An arginine on a strand of Spherulin-3A, from Physarum polycephalum, marks this site, offering a nanobody a positive charge beside a patch of phenylalanines. Every structure here is computed, and every verdict on binding comes from a calculated score rather than an experiment.

The target: MSVCKGVSGNPAKGEVFLYKHVNFQGDSWKVTGNVYDFRSVSGLNDVVSSVKVGPNTKAFIFKDDRFNGNFIRLEESSQVTDLTTRNLNDAISSIIVATFESA

The starting nanobody: EVQLVESGGGVVQPGGSLRLSCAASGFTFSNYYMYWYRQAAGIERELIAAISSGGSAFYVDSVKGRFTISRDNSENTMYLQMNSLRAEDTGLYYCARDSYIGDVPVGVDGVDSWGQGTLVTVSS

A model of the two together, with the target as the first chain:
Amino acid sequence: MSVCKGVSGNPAKGEVFLYKHVNFQGDSWKVTGNVYDFRSVSGLNDVVSSVKVGPNTKAFIFKDDRFNGNFIRLEESSQVTDLTTRNLNDAISSIIVATFESA
Amino acid sequence: EVQLVESGGGVVQPGGSLRLSCAASGFTFSNYYMYWYRQAAGIERELIAAISSGGSAFYVDSVKGRFTISRDNSENTMYLQMNSLRAEDTGLYYCARDSYIGDVPVGVDGVDSWGQGTLVTVSS
């Protein structure tokens, strides 16, 4: 239950929104936990082009499954409008999601 | 020059504990995210834990609840406390430095510095 298809608005704590197209467009998914291999989620592998991260939430998005390969670290409340600027567009295969409490 | 030196590996029985250390030099340790990776025979290294410059810890599912990453910025040292060890935890354990200083809200590609690794063997 760490991935649900379809989102609206902005992510809450513990949530990462993944979008098929740049600028938060197209099919979307809410991620609330680690996903070891995007191929295990229908339609998700190699399609993600933009991302939003919730408050008090950090994420690592990886090119390869099993948290392997090049990755981008995303801080709380960050947004990436176009993953092609990071050489990860349509290539993401796994993600780590973690929450933290405010100082 | 950036140097990362792991220590604390050894042979331990299942259910046992080990504490790994990573001594860092040649850079401002307190500014960087740091990582532990492990590599079992015949497979690629895998990220298992990360720690932010401010001490926030992150874990993959296979070690969550059993391993604790920590850092002492005054000693330029990162640690991995490993409890409830299992045979599948056997491998080389590497510390690694993020390529990016931790003040930036979105980082760039991965790890730019690696240690040589310390061997952990969990066997009965």

Numbering is sequential along each chain. The arginine is the target's Arg73, which forms a salt bridge with Asp98 in the binder's CDR3. In CDR1, Tyr33 lies against target Phe60 and Arg73 and hydrogen-bonds to Lys58 and Glu75, while binder Tyr35 meets target Phe60 and Phe71. CDR2 and the framework cover more of the aromatic patch. Each candidate is made from and compared with the reference, the best design so far.

The first candidate, V106T in CDR3, is probably inferior by the score. Val106 only grazes target Arg73, and threonine finds no lasting contact. The framework gains polar contacts with target Arg66 and Asn68, but binder Phe58 leaves target Phe60 and binder Asp61 loses its hydrogen bond to target Asn34, perhaps a poor exchange.

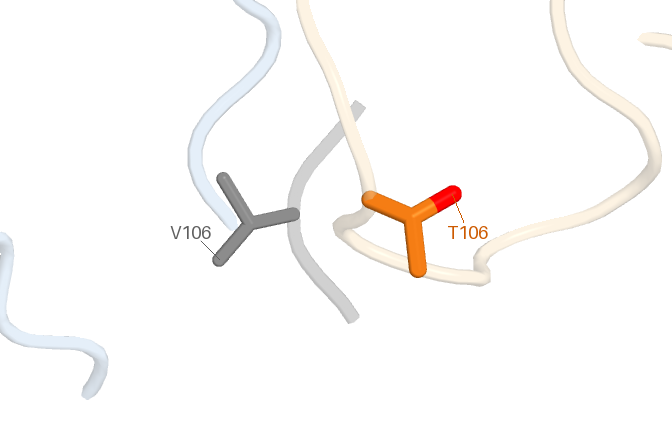
V106T, with the old side chain gray and the new one orange; target residues, blue in close-ups, are too distant to be drawn. Here and below, any dashes link polar atoms that lie close in one sampled model; the text counts only contacts that most of the models share.

Y33N/G107E is far inferior by the score, and the model cannot place the binder reliably. Gly107 in CDR3 has no steady contact to lose, whereas Tyr33 supplies both packing and hydrogen bonds. Asparagine is probably too short to do both jobs, although the new glutamate may also contribute.

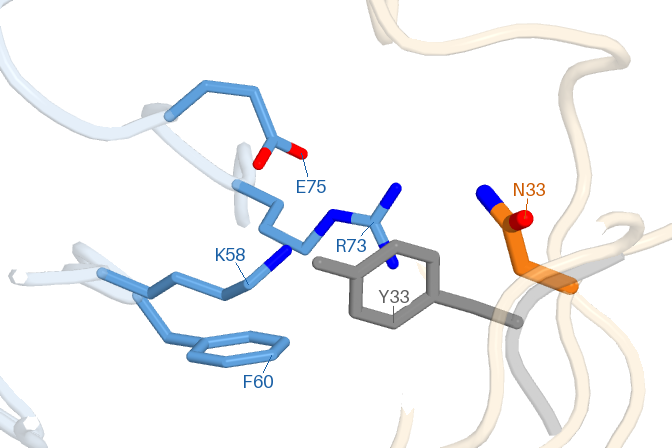
Y33N with target Lys58, Phe60, Arg73 and Glu75.

Y33Q/D109S also comes out far inferior, again without a trustworthy pose. Glutamine reaches further than asparagine but still has no ring to lay against target Phe60 and Arg73. I suspect the missing tyrosine, though CDR3's Asp109, which rests on target Asn70, changes too.

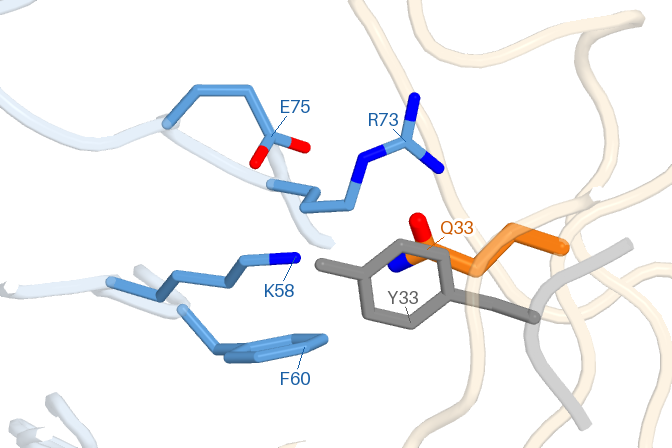
Y33Q among target Lys58, Phe60, Arg73 and Glu75.

S56N/Y100Q/I101P/V106T is superior by the score and becomes the reference. In CDR2, Ser56 only brushes target Lys58, while the longer asparagine hydrogen-bonds to it and lies against target Phe100. In CDR3, two previously unengaged positions approach target Arg73, Gln100 lightly and Pro101 through a backbone hydrogen bond, perhaps because proline steadies the loop. Binder Thr106 makes only glancing contacts. No single mutation can take the credit.

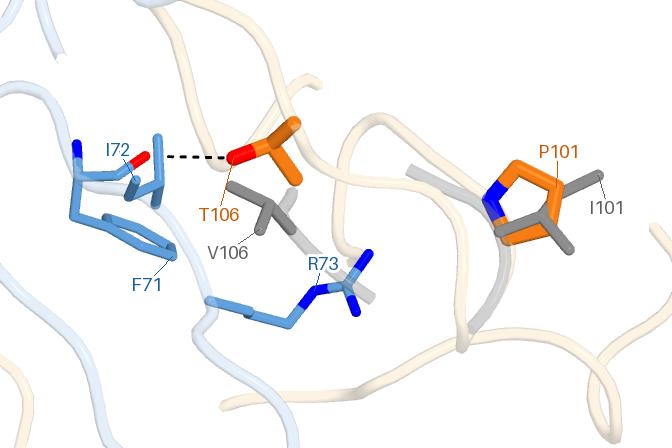
V106T and I101P near target Phe71, Ile72 and Arg73, with the old binder overlaid on the new pose.

N31D/V108K scores about level with the reference and is not kept. Position 31 in CDR1 has no steady target contact as either residue, and lysine at 108 skims target Phe71 just as valine does. Neither new charge appears to find a partner.

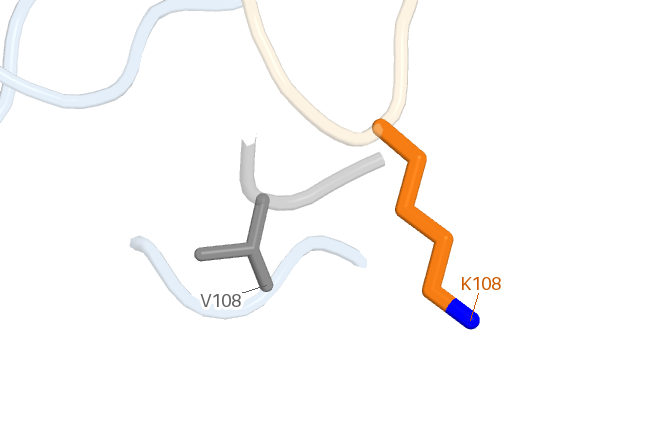
V108K in overlay, with no target residue near enough to draw.

With N31D/S53T, the design is superior by the score, and both mutations are carried forward. Neither position 31 nor CDR2's position 53 holds a steady contact with the target before or after, so the contacts do not explain the gain.

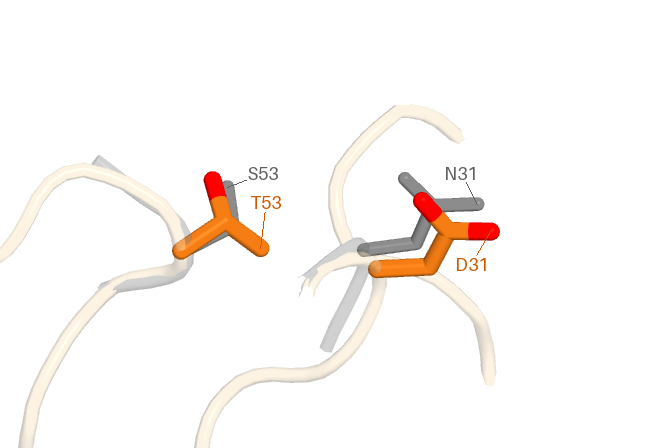
N31D and S53T, with no target residue within drawing range.

P101K/G102P/D109L/V111P, all in CDR3, proves inferior. Leu109 improves on aspartate's faint contact, pairing its backbone with target Phe71 and packing along Phe71, Ile72 and Arg73. Binder Lys101 and Pro111 keep their predecessors' contacts. However, Pro102 lacks glycine's backbone hydrogen bond to target Arg73, and binder Asn56 loses its bond to target Lys58. Those losses, or strain from the new prolines, may outweigh the added packing.

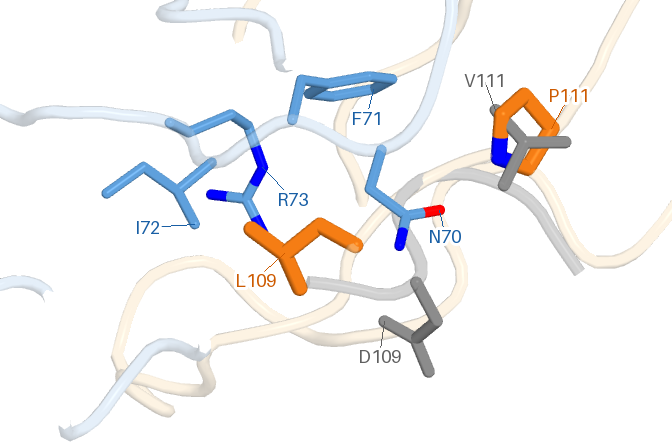
D109L and V111P beside target Asn70, Phe71, Ile72 and Arg73.

Y35W/V108Y is far inferior by the score and yields no dependable pose. Tyr35 sits against target Phe60 and Phe71, where tryptophan's larger ring may not fit. Val108, which in this reference touches target Asn87 and bonds through its backbone to Asn70, also grows considerably, so crowding at either position is plausible.

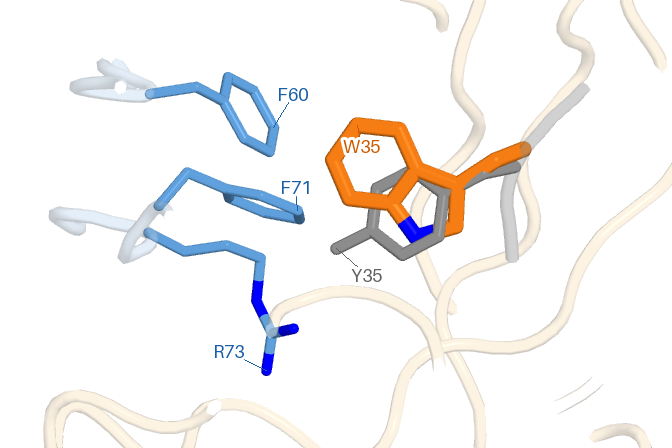
Y35W with target Phe60, Phe71 and Arg73.

V108I/V111R leaves the score essentially unchanged, and the reference stands. Ile108 touches the target more lightly than valine and lacks the backbone bond to target Asn70. Arg111 preserves the packing against target Phe71 and adds a hydrogen bond to the backbone of Gly69. The gains and losses seem to cancel.

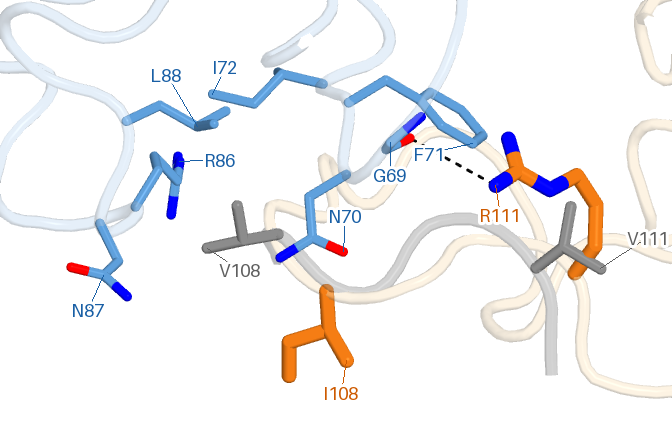
V108I and V111R with target Gly69 to Ile72 and Arg86 to Leu88.

V108K alone is likewise on a par with the reference and is set aside. Lysine gives up valine's contacts with target Asn70 and Asn87, while binder Gly107 gains a backbone bond to target Arg73 and binder Gly102 loses its own. The loop appears able to rearrange around this change.

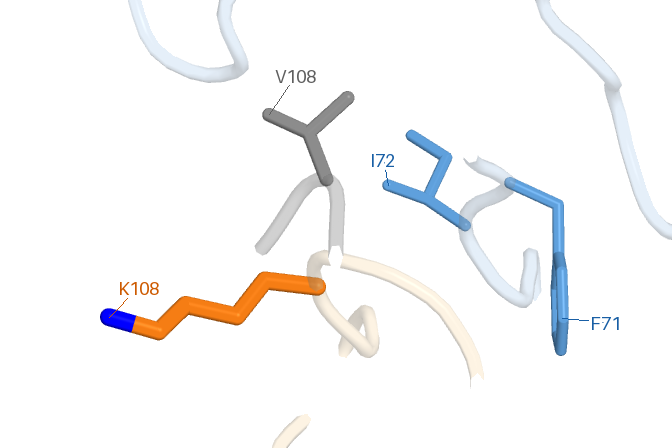
V108K in overlay beside target Phe71 and Ile72.

S52W/N56K/Q100E/D109S scores as far inferior, and the pose shifts. Where Ser52 hardly reaches target Lys58, tryptophan presses on Lys58, Phe60 and Ala98. Binder Lys56 trades asparagine's contacts for a bond to the backbone of target Thr99, and binder Glu100 and Ser109 both bond to target Arg73. Meanwhile, binder Tyr33 loses target Glu75 and binder Ala50 leaves target Phe60. Added bulk in CDR2 may be displacing the core of the interface.

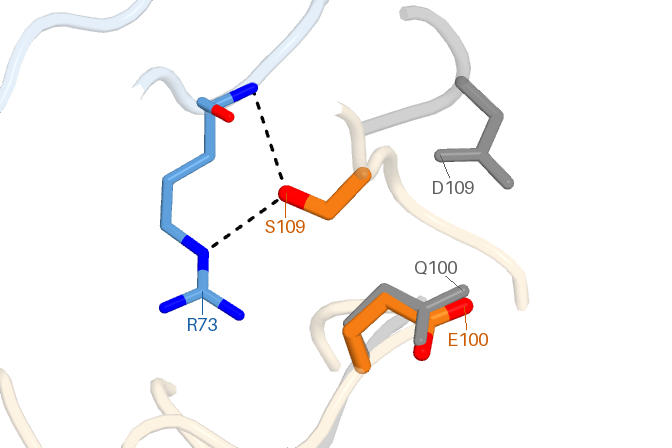
D109S and Q100E in overlay around target Arg73.

N56S/V108K is inferior by the score. Serine loses asparagine's hydrogen bond to target Lys58 and its packing against Phe100, while binder Lys108 retains the backbone bond to target Asn70. Because V108K alone is neutral on this same reference, the loss points to position 56, where serine is probably too short.

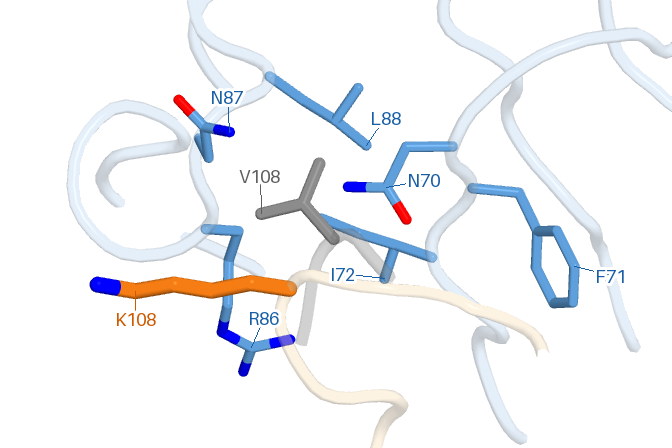
V108K with target Asn70 to Ile72 and Arg86 to Leu88.

The single mutation V111Y is far inferior, with no reliable placement of the binder. Val111 lies against target Phe71. Arginine is tolerated here alongside V108I, so length alone is unlikely to be the trouble; a broad, rigid ring may be unable to bend out of the way.

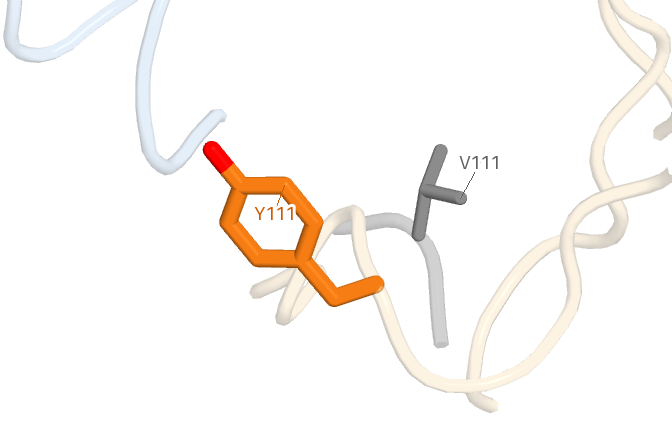
V111Y in overlay, with no target residue close enough to show.

T106V/D109S is superior by the score and becomes the reference. Valine gives up threonine's contacts with target Arg73 but keeps the backbone bond to the target's helical Arg86 and now packs against it. Where Asp109 merely brushes target Asn70, serine settles on target Phe71 and pairs backbone to backbone with it, as binder Val111 releases that ring. A small, uncharged side chain may let the loop lie closer, though this candidate cannot separate the two mutations.

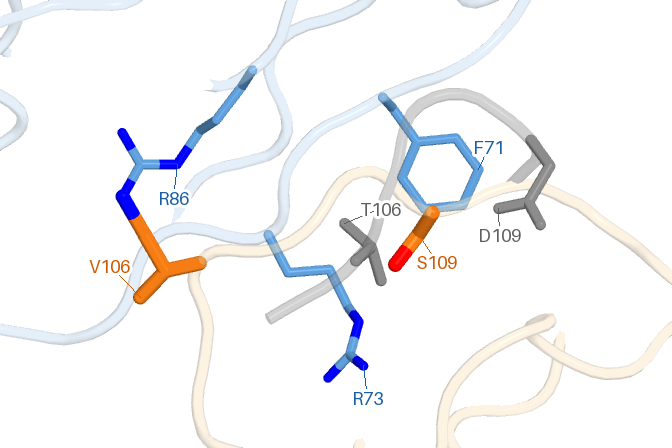
T106V and D109S in overlay with target Phe71, Arg73 and Arg86.

P101R/V106T/V108K/S109D turns out inferior. Arg101 gains a backbone bond to target Arg73, and binder Asp109 keeps the backbone pairing with target Phe71. What goes is packing: binder Val106 against target Arg86, binder Val108 against target Asn70, Arg86 and Leu88, and binder Ser109 against target Phe71. New hydrogen bonds, including threonine's to Arg86, apparently fail to compensate.

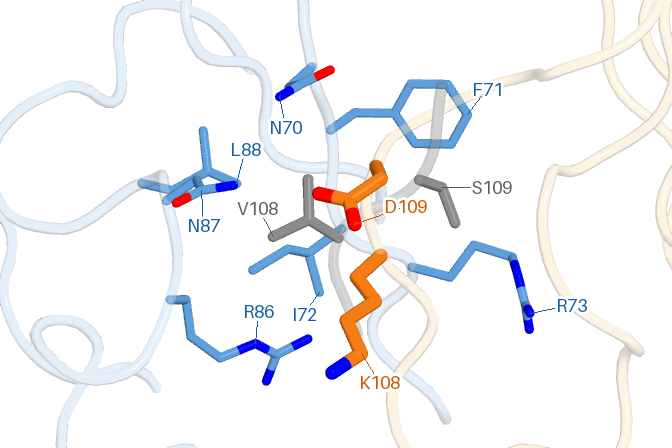
V108K and S109D with target Asn70 to Arg73 and Arg86 to Leu88.

G107I is superior by the score and is carried forward. Glycine only skims target Phe71 and Ile72, whereas isoleucine lies against Arg73 and pairs with its backbone. Binder Pro105 now pairs with the backbone of target Glu75, and binder Val106 and Val108 reach target Leu74 and Ile72, giving up the bond to Arg86 and the packing against Asn70. A beta-branched residue favors an extended chain, so it plausibly helps CDR3 run along the target strand like an added strand of the sheet.

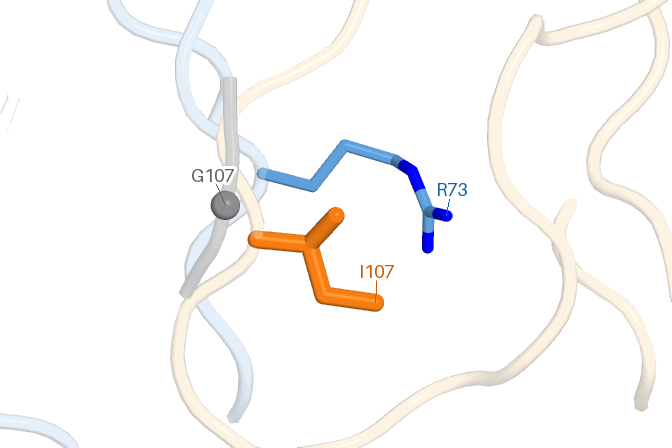
G107I against target Arg73.

S109P gives an inferior score. Serine's packing and backbone bond with target Phe71 give way to a light touch on Asn70. Proline has no amide hydrogen to donate and restricts the chain, which may explain why the disruption spreads: binder Pro105 loses its pairing with target Glu75, and binder Val106 leaves target Leu74 and Val80.

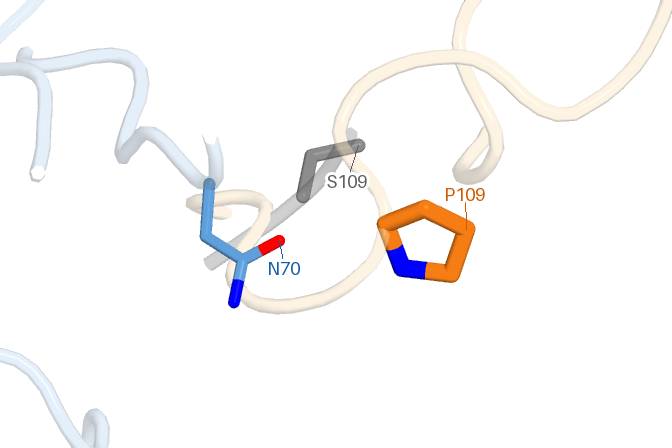
S109P in overlay near target Asn70.

S109D is far inferior by the score. Aspartate only grazes target Asn70 and Phe71, losing serine's backbone pairing, and binder Tyr59 and Asp61 lose their bonds to target Asn34. This isolates the value of serine over aspartate in the present loop. Aspartate does make the pairing in an earlier candidate, so I suspect the cost of burying a charge against Phe71 rather than an impossible geometry.

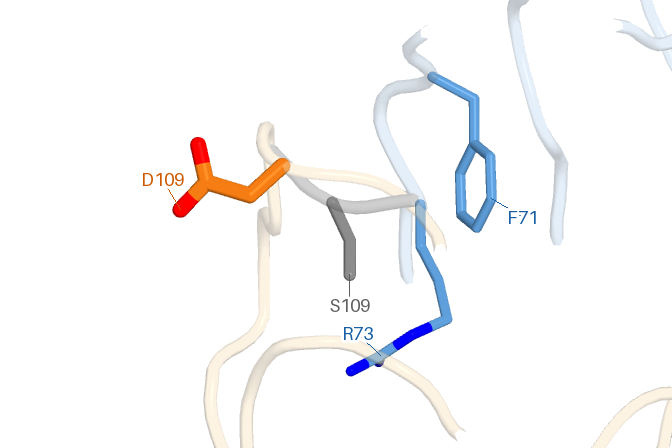
S109D with target Phe71 and Arg73.

The best design overall is the G107I candidate, which carries N31D/S53T/S56N/Y100Q/I101P/G107I/D109S relative to the start, with position 106 back to valine. It is far superior to the starting nanobody by the score, and its interface is predicted with confidence.

Its sequence: EVQLVESGGGVVQPGGSLRLSCAASGFTFSDYYMYWYRQAAGIERELIAAISTGGNAFYVDSVKGRFTISRDNSENTMYLQMNSLRAEDTGLYYCARDSQPGDVPVIVSGVDSWGQGTLVTVSS

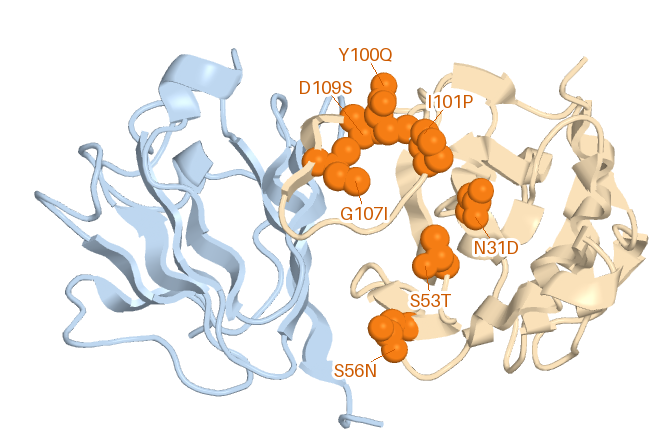
The final complex, with the target pale blue, the binder pale orange and the side chains that differ from the start as orange spheres.

The predictions favor a binder that covers the target's aromatic patch without overfilling it. Tyrosines at binder positions 33 and 35 lie on target Phe60, the first also reaching Arg73 and Glu75 and the second Phe71. The binder's small Ala50 and aromatic Phe58 add to the cover of target Phe60, and framework Leu47 and Val60 meet target Phe62 and Phe67. Around this core, the favored design keeps an acid at 98 for target Arg73 and an asparagine at 56 for target Lys58 and Phe100.

In CDR3, the predictions favor an extended stretch from 105 to 109 whose backbone pairs with target Glu75, Arg73 and Phe71. The best-supported choices are a hydrophobic, beta-branched isoleucine at 107 and a small, neutral serine at 109. Valines at 106 and 108 pack between that strand and target Arg86, though 108 tolerates lysine in an earlier loop. The clearest things to avoid are aspartate or proline at 109, tyrosine at 111 and serine at 56. Replacing Tyr33, or putting tryptophan at 35 or 52, also goes with much poorer predicted binding, although those mutations appear only in combination with others.